Client: The target is a SnoaL-like domain-containing protein from Actinomycetota.

Target sequence: MPADPETTVAGLWAALSDRDWDRLQTFLAPDCIYLDVPVGPAAAARGPEDIVKRLKIGIAPLAAYENFPGLMVSNGVDVMYEHSEQWRWPTGESALLPFVSVHRVSDGKITLWKDYWDMGALANHAPPSWLEDFANADMSWVFDATGLV

Starting minibinder: SLERIKEILANNSHILQDDFFYEHPLIFKFFVRVYVRAGGIDPDEEDLSDEDYDELLEFVRER

Predicted starting complex, target first:
């Protein structure tokens, strides 16, 4: 029997909190769509490998990355997960970023991952060196999911 | 092909018109590069200058 959608989503976020990229991928369907809602579906990522490429741009360089859980609710297939993320850069800066993540789960795998968050909260705290790397990152992961989500 | 890039950005101008991008030009650069890639152009091969990004920022604001 597949795990409850909430258990699958909790497993995903535990793996991401450890930045355990191999374990993270085990929760993702082969056709999973990930997107940042502020950017929109035109520039999403599809599939475990490309989703990991996208996520690494943000958090792989961090000295510390911690997730603080909040409310999690589900309708049996969709999960809304309120949480916040503490980002700490090696250069000493920090940001506490509020999030709501929306997931869809089918057969124990995540098929949709939308992150609702405020890029201003990040931009106001991130060091220039990280912003340069972020702006110049590899873009091979980009997938246009317009009309699919 | 700056003109092709402008066409791609025009499709997302409602997102890109925020004063936020004036205050955060590196975030604007990220948005341009992901939208350009989504439109089928390799952003690393376009080698846009800082002046090109300034021109693109003004272009989206005028639309």
């Amino acid at each position: 029997m597949p795990a409850d959608p909430e258990t699958t989503v909790a497993g995903l976020w535990a793996a991401l909190s450890d930045r355990d990229w191999d374990r993270l991928q085990t929760f993702l369907a082969p056709d999973c769509i990930y997107l940042d809602v502020p950017v929109g579906p035109a520039a999403a990522a599809r599939g475990p490998e490309d989703i990991v490429k996208r996520l690494k741009i943000g958090i792989a360089p961090l000295a510390a990355y911690e997730n603080f859980p909040g409310l999690m609710v589900s309708n049996g297939v969709d999960v809304m997960y309120e949480h916040s993320e503490q980002w700490r850069w090696p250069t000493g800066e920090s940001a506490l970023l509020p999030f709501v993540s929306v997931h869809r789960v089918s057969d124990g795998k995540i098929t949709l991952w939308k992150d609702y968050w405020d890029m201003g909260a990040l931009a106001n705290h991130a060091p220039p060196s990280w912003l340069e790397d972020f702006a110049n990152a590899d873009m091979s992961w980009v997938f246009d999911a317009t009309g699919l989500v | 092909s700056l003109e092709r890039i402008k066409e791609i950005l025009a499709n997302n101008s409602h997102i890109l018109q925020d004063d936020f991008f004036y205050e955060h030009p590196l975030i604007f650069k990220f948005f341009v590069r992901v939208y350009v890639r989504a439109g089928g152009i390799d952003p690393d091969e376009e080698d846009l200058s800082d002046e090109d990004y300034d021109e693109l920022l003004e272009f989206v604001r005028e639309r």

Consultant: Every structure and outcome here is a prediction, with no binding measurements behind it.

Client: The first step swaps Leu26→Val, Phe30→Leu and Val34→Ala in the binder's third helix. What happens?

Consultant: The original residues cover a largely nonpolar target patch that includes Leu131, Phe134, Met139 and Trp141. The variant ranks worse, so the start remains the parent sequence, on which the next step builds. Leu30 loses the target's Met139 and Trp141, Val26 loses Ala135, and Ala34 only grazes the surface. Shrinking all three probably leaves the patch underfilled.

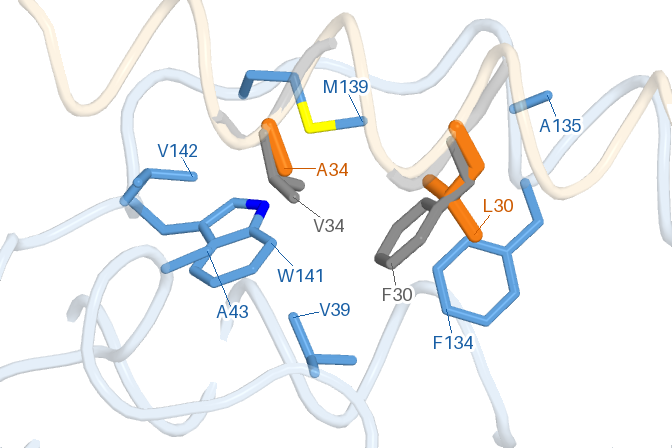
Phe30→Leu and Val34→Ala near target Phe134, Met139 and Trp141, with old side chains gray, new ones orange and target residues blue. Here and below, any dashes link polar atoms that lie close in one sampled model; the text counts only contacts that most of the models share.

Client: What about Ile27→Met, Arg33→Gly and Tyr35→Trp?

Consultant: Ile27 touches target Leu131 and Phe134. Arg33 hydrogen-bonds to the target backbone at Ala135 and Ala137, as Tyr35 does at Val39. The modelled interaction gets much weaker. Met27 shifts toward target Met119 and Ala123, while Gly33 and Trp35 make little contact. The lost hydrogen bonds likely matter, and glycine may also loosen the helix.

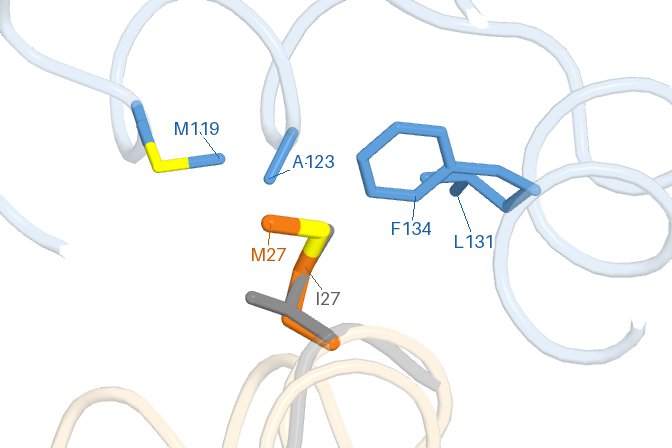
Ile27→Met among target Met119, Ala123, Leu131 and Phe134.

Client: And Phe31→Leu, Arg33→Val and Ala38→Leu?

Consultant: Phe31 rests against target Pro38, Val39 and Met119, Arg33 holds the target backbone, and the binder's Ala38 skims target Ala42, Val142 and Asp144. This ranks far worse, with no reliable placement of the binder. Valine cannot make arginine's side-chain hydrogen bonds, which may contribute.

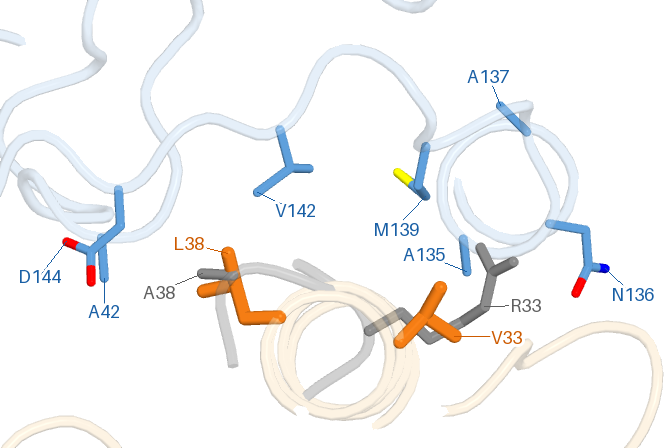
Arg33→Val and Ala38→Leu with target Ala135, Ala137, Val142 and Asp144.

Client: How do Ile15→Val, Ile27→Val and Arg33→Glu fare?

Consultant: Ile15, in the first helix, brushes target Pro38 and Val39, while Ile27 and Arg33 meet the target between Leu131 and Met139. The modelled interaction is far weaker, and the binding geometry becomes uncertain. Glutamate cannot donate hydrogen bonds to backbone carbonyls, so it is a plausible culprit.

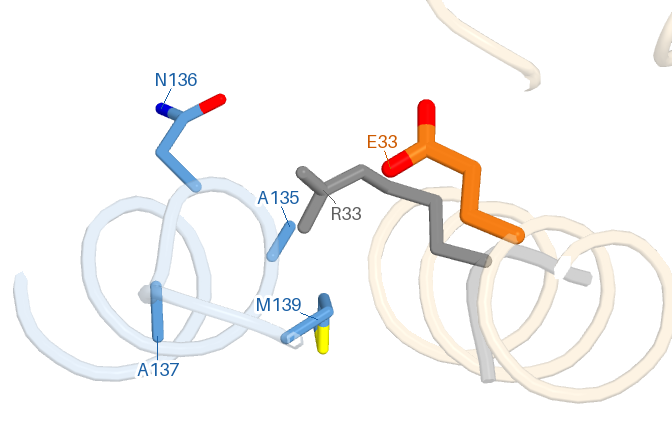
Arg33→Glu beside target Ala135, Asn136, Ala137 and Met139.

Client: Suppose the swaps are Leu26→Asn, Lys29→Tyr and Tyr35→Met.

Consultant: Leu26 lies on target Leu131, Glu132 and Ala135. Lys29 hydrogen-bonds to target Asn136, and Tyr35 to target Val39. The design ranks much worse. No dependable complex emerges, perhaps because a nonpolar contact and both bonding side chains are replaced together.

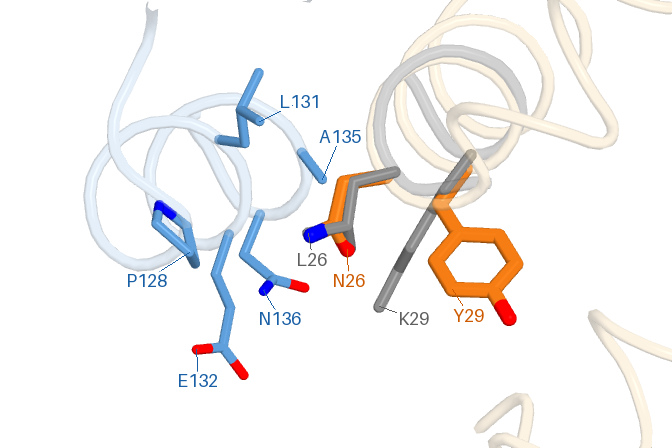
Leu26→Asn and Lys29→Tyr near target Leu131, Glu132, Ala135 and Asn136.

Client: What comes of Asn12→Val, Arg33→Tyr and Val34→Asn?

Consultant: Asn12 hardly reaches target Ala42, Arg33 bonds to the target backbone, and Val34 nestles among target Ala43, Met139, Trp141 and Val142. The modelled interaction weakens sharply, leaving the binder's position unresolved. Losing arginine may be enough, though burying an amide among nonpolar groups could also cost something.

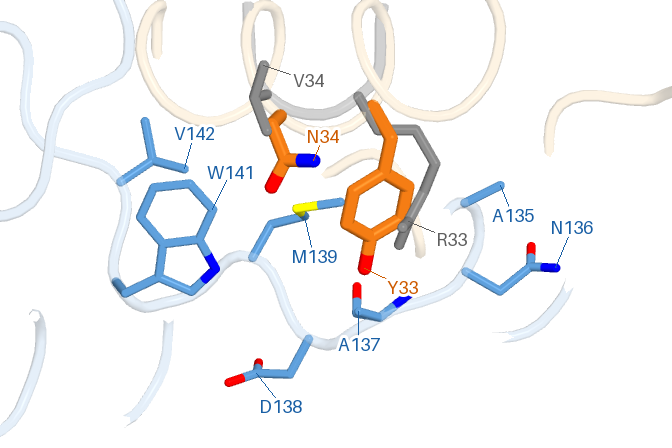
Val34→Asn and Arg33→Tyr, laid onto the earlier design's pose, near target Ala135, Met139 and Trp141.

Client: And a step with Ile27→Met, Phe31→Leu and Ala38→Pro?

Consultant: Ile27 meets target Leu131 and Phe134, Phe31 meets target Pro38, Val39 and Met119, and Ala38 makes only glancing contact. It ranks worse. Met27 again trades target Leu131 for Met119 and Ala123, and the proline settles against target Val142 and Asp144, but Leu31 keeps only Val39. The missing ring or proline's strain on the helix could be responsible.

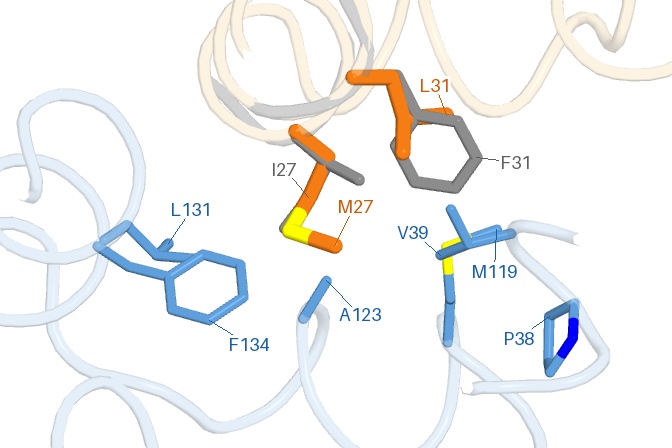
Ile27→Met and Phe31→Leu with target Pro38, Val39, Met119 and Phe134.

Client: What do His24→Gln, Tyr35→Ile and Ala38→Trp do?

Consultant: His24, in a binder loop, touches target Ala123 and hydrogen-bonds to Asn124. Tyr35 covers target Val39, Ala42 and Ala43, with Ala38 at the fringe. The result ranks far worse, without a trustworthy bound arrangement. Isoleucine lacks tyrosine's hydroxyl and reach, and tryptophan may crowd the edge.

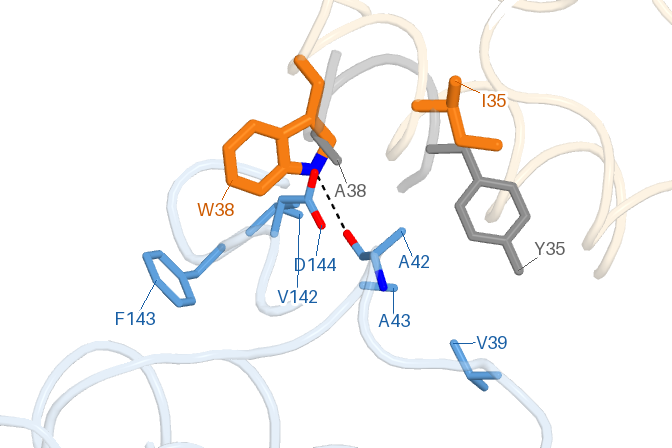
Ala38→Trp and Tyr35→Ile near target Val39, Ala42, Val142 and Asp144.

Client: How about Phe30→Tyr, Phe31→Tyr and Arg37→Phe?

Consultant: Phe30 sits on target Phe134, Met139 and Trp141, Phe31 on target Pro38, Val39 and Met119, and Arg37 bonds to the target's Met139 backbone. The ranking is essentially unchanged, and the parent sequence stays. Tyr30 loses Trp141, while Tyr31 gains a hydrogen bond to the Pro38 backbone. Phe37 gives up arginine's bond but lies along target Met139, Ser140 and Val142. Gains and losses may cancel.

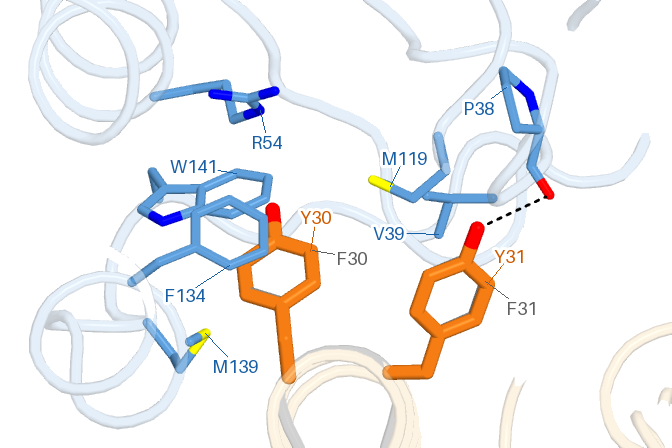
Phe30→Tyr and Phe31→Tyr with target Pro38, Met119, Phe134 and Trp141.

Client: And His24→Arg, Val34→Ser and Arg37→Glu?

Consultant: His24 bonds to target Asn124, and Val34 and Arg37 both touch target Met139 and Val142. The modelled interaction holds about level, and the swaps are not kept. Arg24 preserves the Asn124 bond, Ser34 scarcely touches the target, and Glu37 stays in contact without a backbone bond. Apparently neither valine's packing nor that bond is essential.

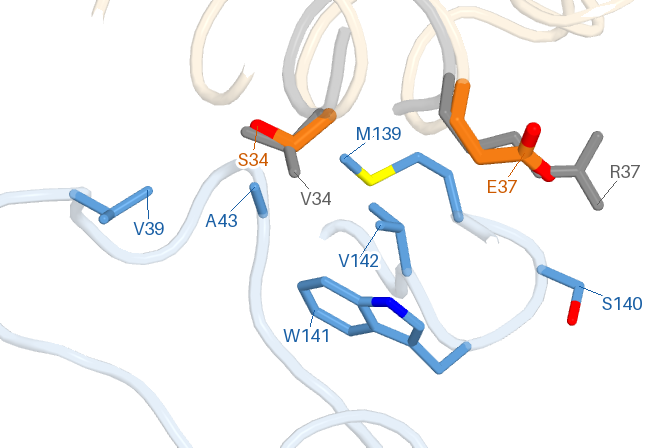
Val34→Ser and Arg37→Glu near target Ala43, Met139 and Val142.

Client: What follows from Phe31→Tyr, Arg33→Lys and Arg37→Tyr?

Consultant: Phe31 leans on target Pro38, and the arginines bond to the target backbone at Ala135, Ala137 and Met139. This one ranks worse. Tyr31 bonds to Pro38 again, and Tyr37 sits much as Phe37 does, but Lys33 loses the Ala137 bond and contact with target Asn136. That suggests lysine's amine cannot replace arginine's broad, branched tip, although the swap is not isolated.

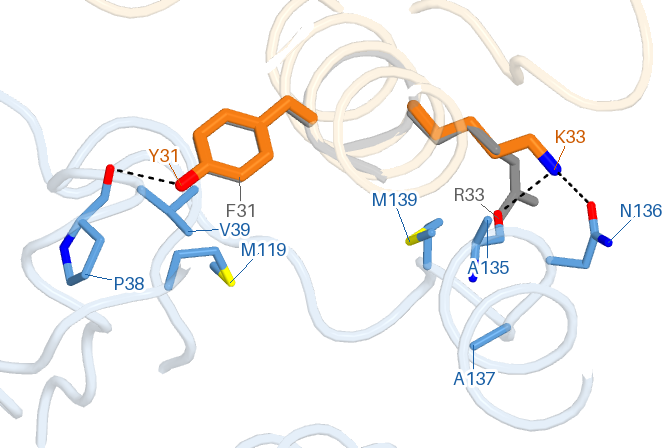
Arg33→Lys and Phe31→Tyr with target Pro38, Ala135, Asn136 and Ala137.

Client: What about Phe20→Ile, Arg37→Lys and Asp47→Gly?

Consultant: Phe20, in the second helix, covers target Met119, Gly120 and Ala123. Arg37 bonds to target Met139, and Asp47, in a loop, has no consistent target contact. The modelled interaction gets stronger, and this becomes the parent sequence. Ile20 drops Ala123, Lys37 keeps arginine's contacts, and Gly47 adds none, so the contacts do not explain the gain.

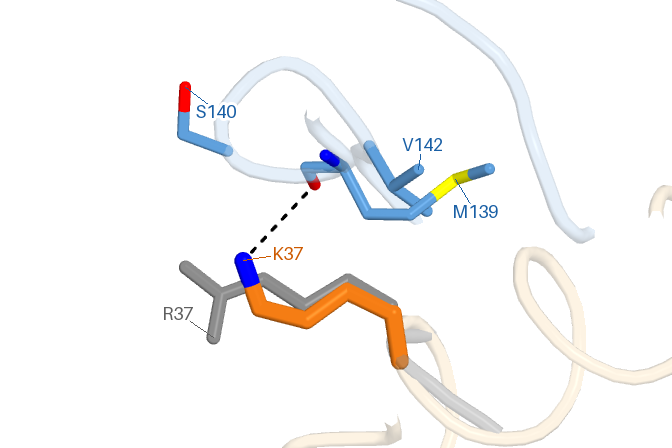
Arg37→Lys beside target Met139, Ser140 and Val142.

Client: From there, how do Leu26→Asp, Phe30→Leu and Ala38→Lys fare?

Consultant: Leu26 lies against target Glu132 and its neighbours, Phe30 spans target Phe134, Met139 and Trp141, and Ala38 is peripheral. The variant ranks far worse. Lys38 gains a hydrogen bond to target Thr146, but Leu30 loses Met139 and Trp141, and the binder's Ile20 and Ile27 shed contacts too. Asp26 sits by the likewise negative Glu132, so repulsion probably compounds poorer packing.

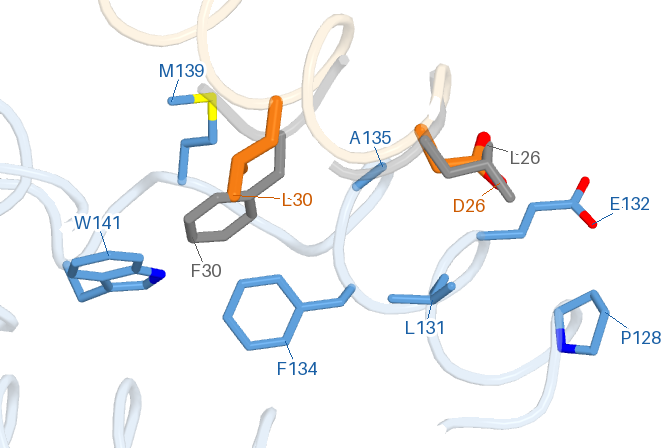
Leu26→Asp and Phe30→Leu near target Glu132, Phe134, Met139 and Trp141.

Client: And His24→Asn, Val34→Ile and Lys37→Asn?

Consultant: His24 and Lys37 hydrogen-bond to target Asn124 and Met139 respectively, and Val34 adjoins target Trp141. A much weaker modelled interaction results. Neither asparagine keeps the bond. Ile34 adds target Val39, but the binder's Phe30 loses Trp141, hinting that extra bulk at 34 displaces the ring.

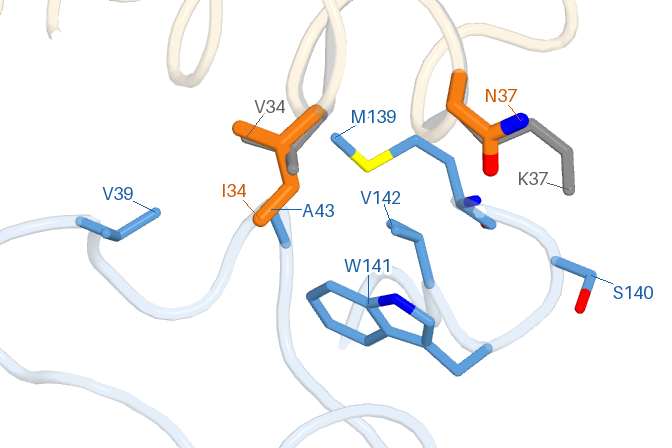
Val34→Ile and Lys37→Asn with target Val39, Met139, Trp141 and Val142.

Client: What happens with Asn12→Tyr, Leu26→Lys and Val34→Ala?

Consultant: Asn12 grazes target Ala42, Leu26 rests on target Leu131, Glu132 and Ala135, and Val34 on target Ala43, Met139, Trp141 and Val142. The design ranks better, so all three swaps enter the parent sequence. Tyr12 now presses against Ala42, and Lys26 keeps leucine's contacts while forming a salt bridge with Glu132. Ala34 retains only Met139. The charge pair and added packing plausibly help, but their shares cannot be separated.

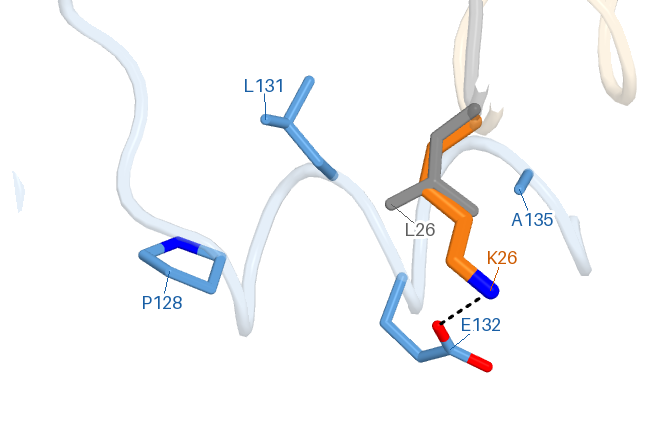
Leu26→Lys beside target Leu131, Glu132 and Ala135.

Client: How about Ile20→Lys, Phe30→Leu and Ala34→Tyr?

Consultant: Ile20 touches target Met119 and Gly120, Phe30 meets target Phe134 and Trp141, and Ala34 touches target Met139. The modelled interaction becomes far weaker, and no convincing placement is found. A charge on a nonpolar surface, a lost ring and crowding at 34 are all possible causes.

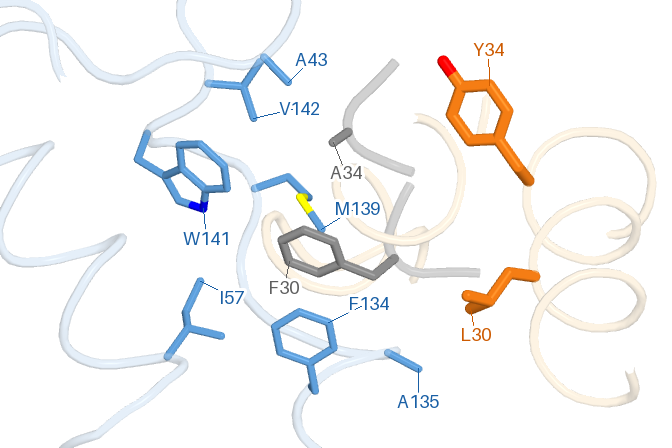
Phe30→Leu and Ala34→Tyr, laid onto the earlier design's pose, near target Phe134, Met139 and Trp141.

Client: And Lys26→Arg, Phe30→Glu and Arg33→Lys?

Consultant: Lys26 pairs with target Glu132, Phe30 covers the target's aromatic patch, and Arg33 bonds to its backbone. This ranks much worse, with contacts too uncertain to read. Arginine preserves the charge at 26, so glutamate in a nonpolar site and the loss of Arg33 are likelier causes.

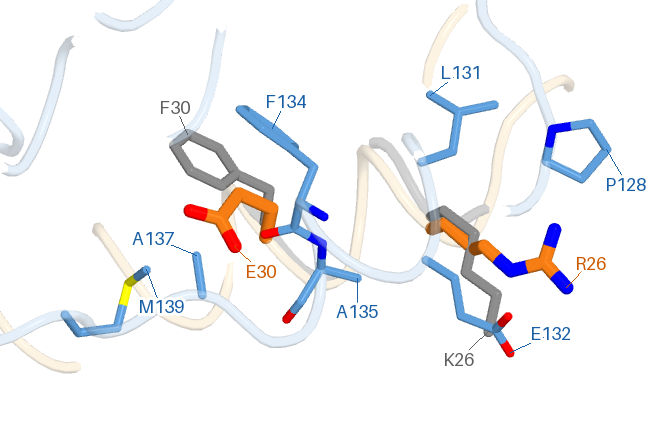
Phe30→Glu and Lys26→Arg with target Glu132, Phe134 and Met139.

Client: Which design comes out best overall?

Consultant: It carries Asn12→Tyr, Phe20→Ile, Leu26→Lys, Val34→Ala, Arg37→Lys and Asp47→Gly. It ranks far better than the start, and its interface is confidently predicted.

Final sequence: SLERIKEILANYSHILQDDIFYEHPKIFKFFVRAYVKAGGIDPDEEGLSDEDYDELLEFVRER

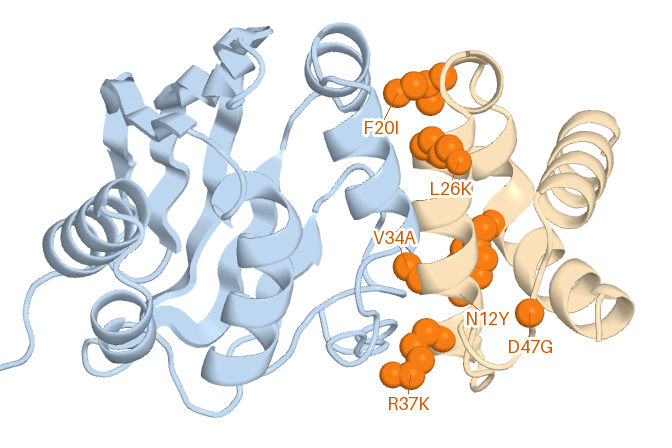
The final complex, with the target pale blue, the binder pale orange and side chains that differ from the start as orange spheres.

Client: So what does this target want from a binder?

Consultant: The swaps come in groups, so each position's preference is an inference. The predictions favor a third helix that lays Ile27 and aromatic rings at 30 and 31 across the target's nonpolar surface, with Lys29, Arg33 and Tyr35 supplying hydrogen bonds. Every step replacing Arg33 or Tyr35 ranks worse.

Around that core, they favor lysine at 26 facing target Glu132, a nonpolar residue at 20, a side chain at 24 that can bond to target Asn124, and perhaps tyrosine at 12. Position 34 accepts small residues, and 37 tolerates some variety, with lysine preserving the backbone bond. They argue against leucine at 30 or 31, negative charge at 26 or 30, and added bulk at 34 or 38.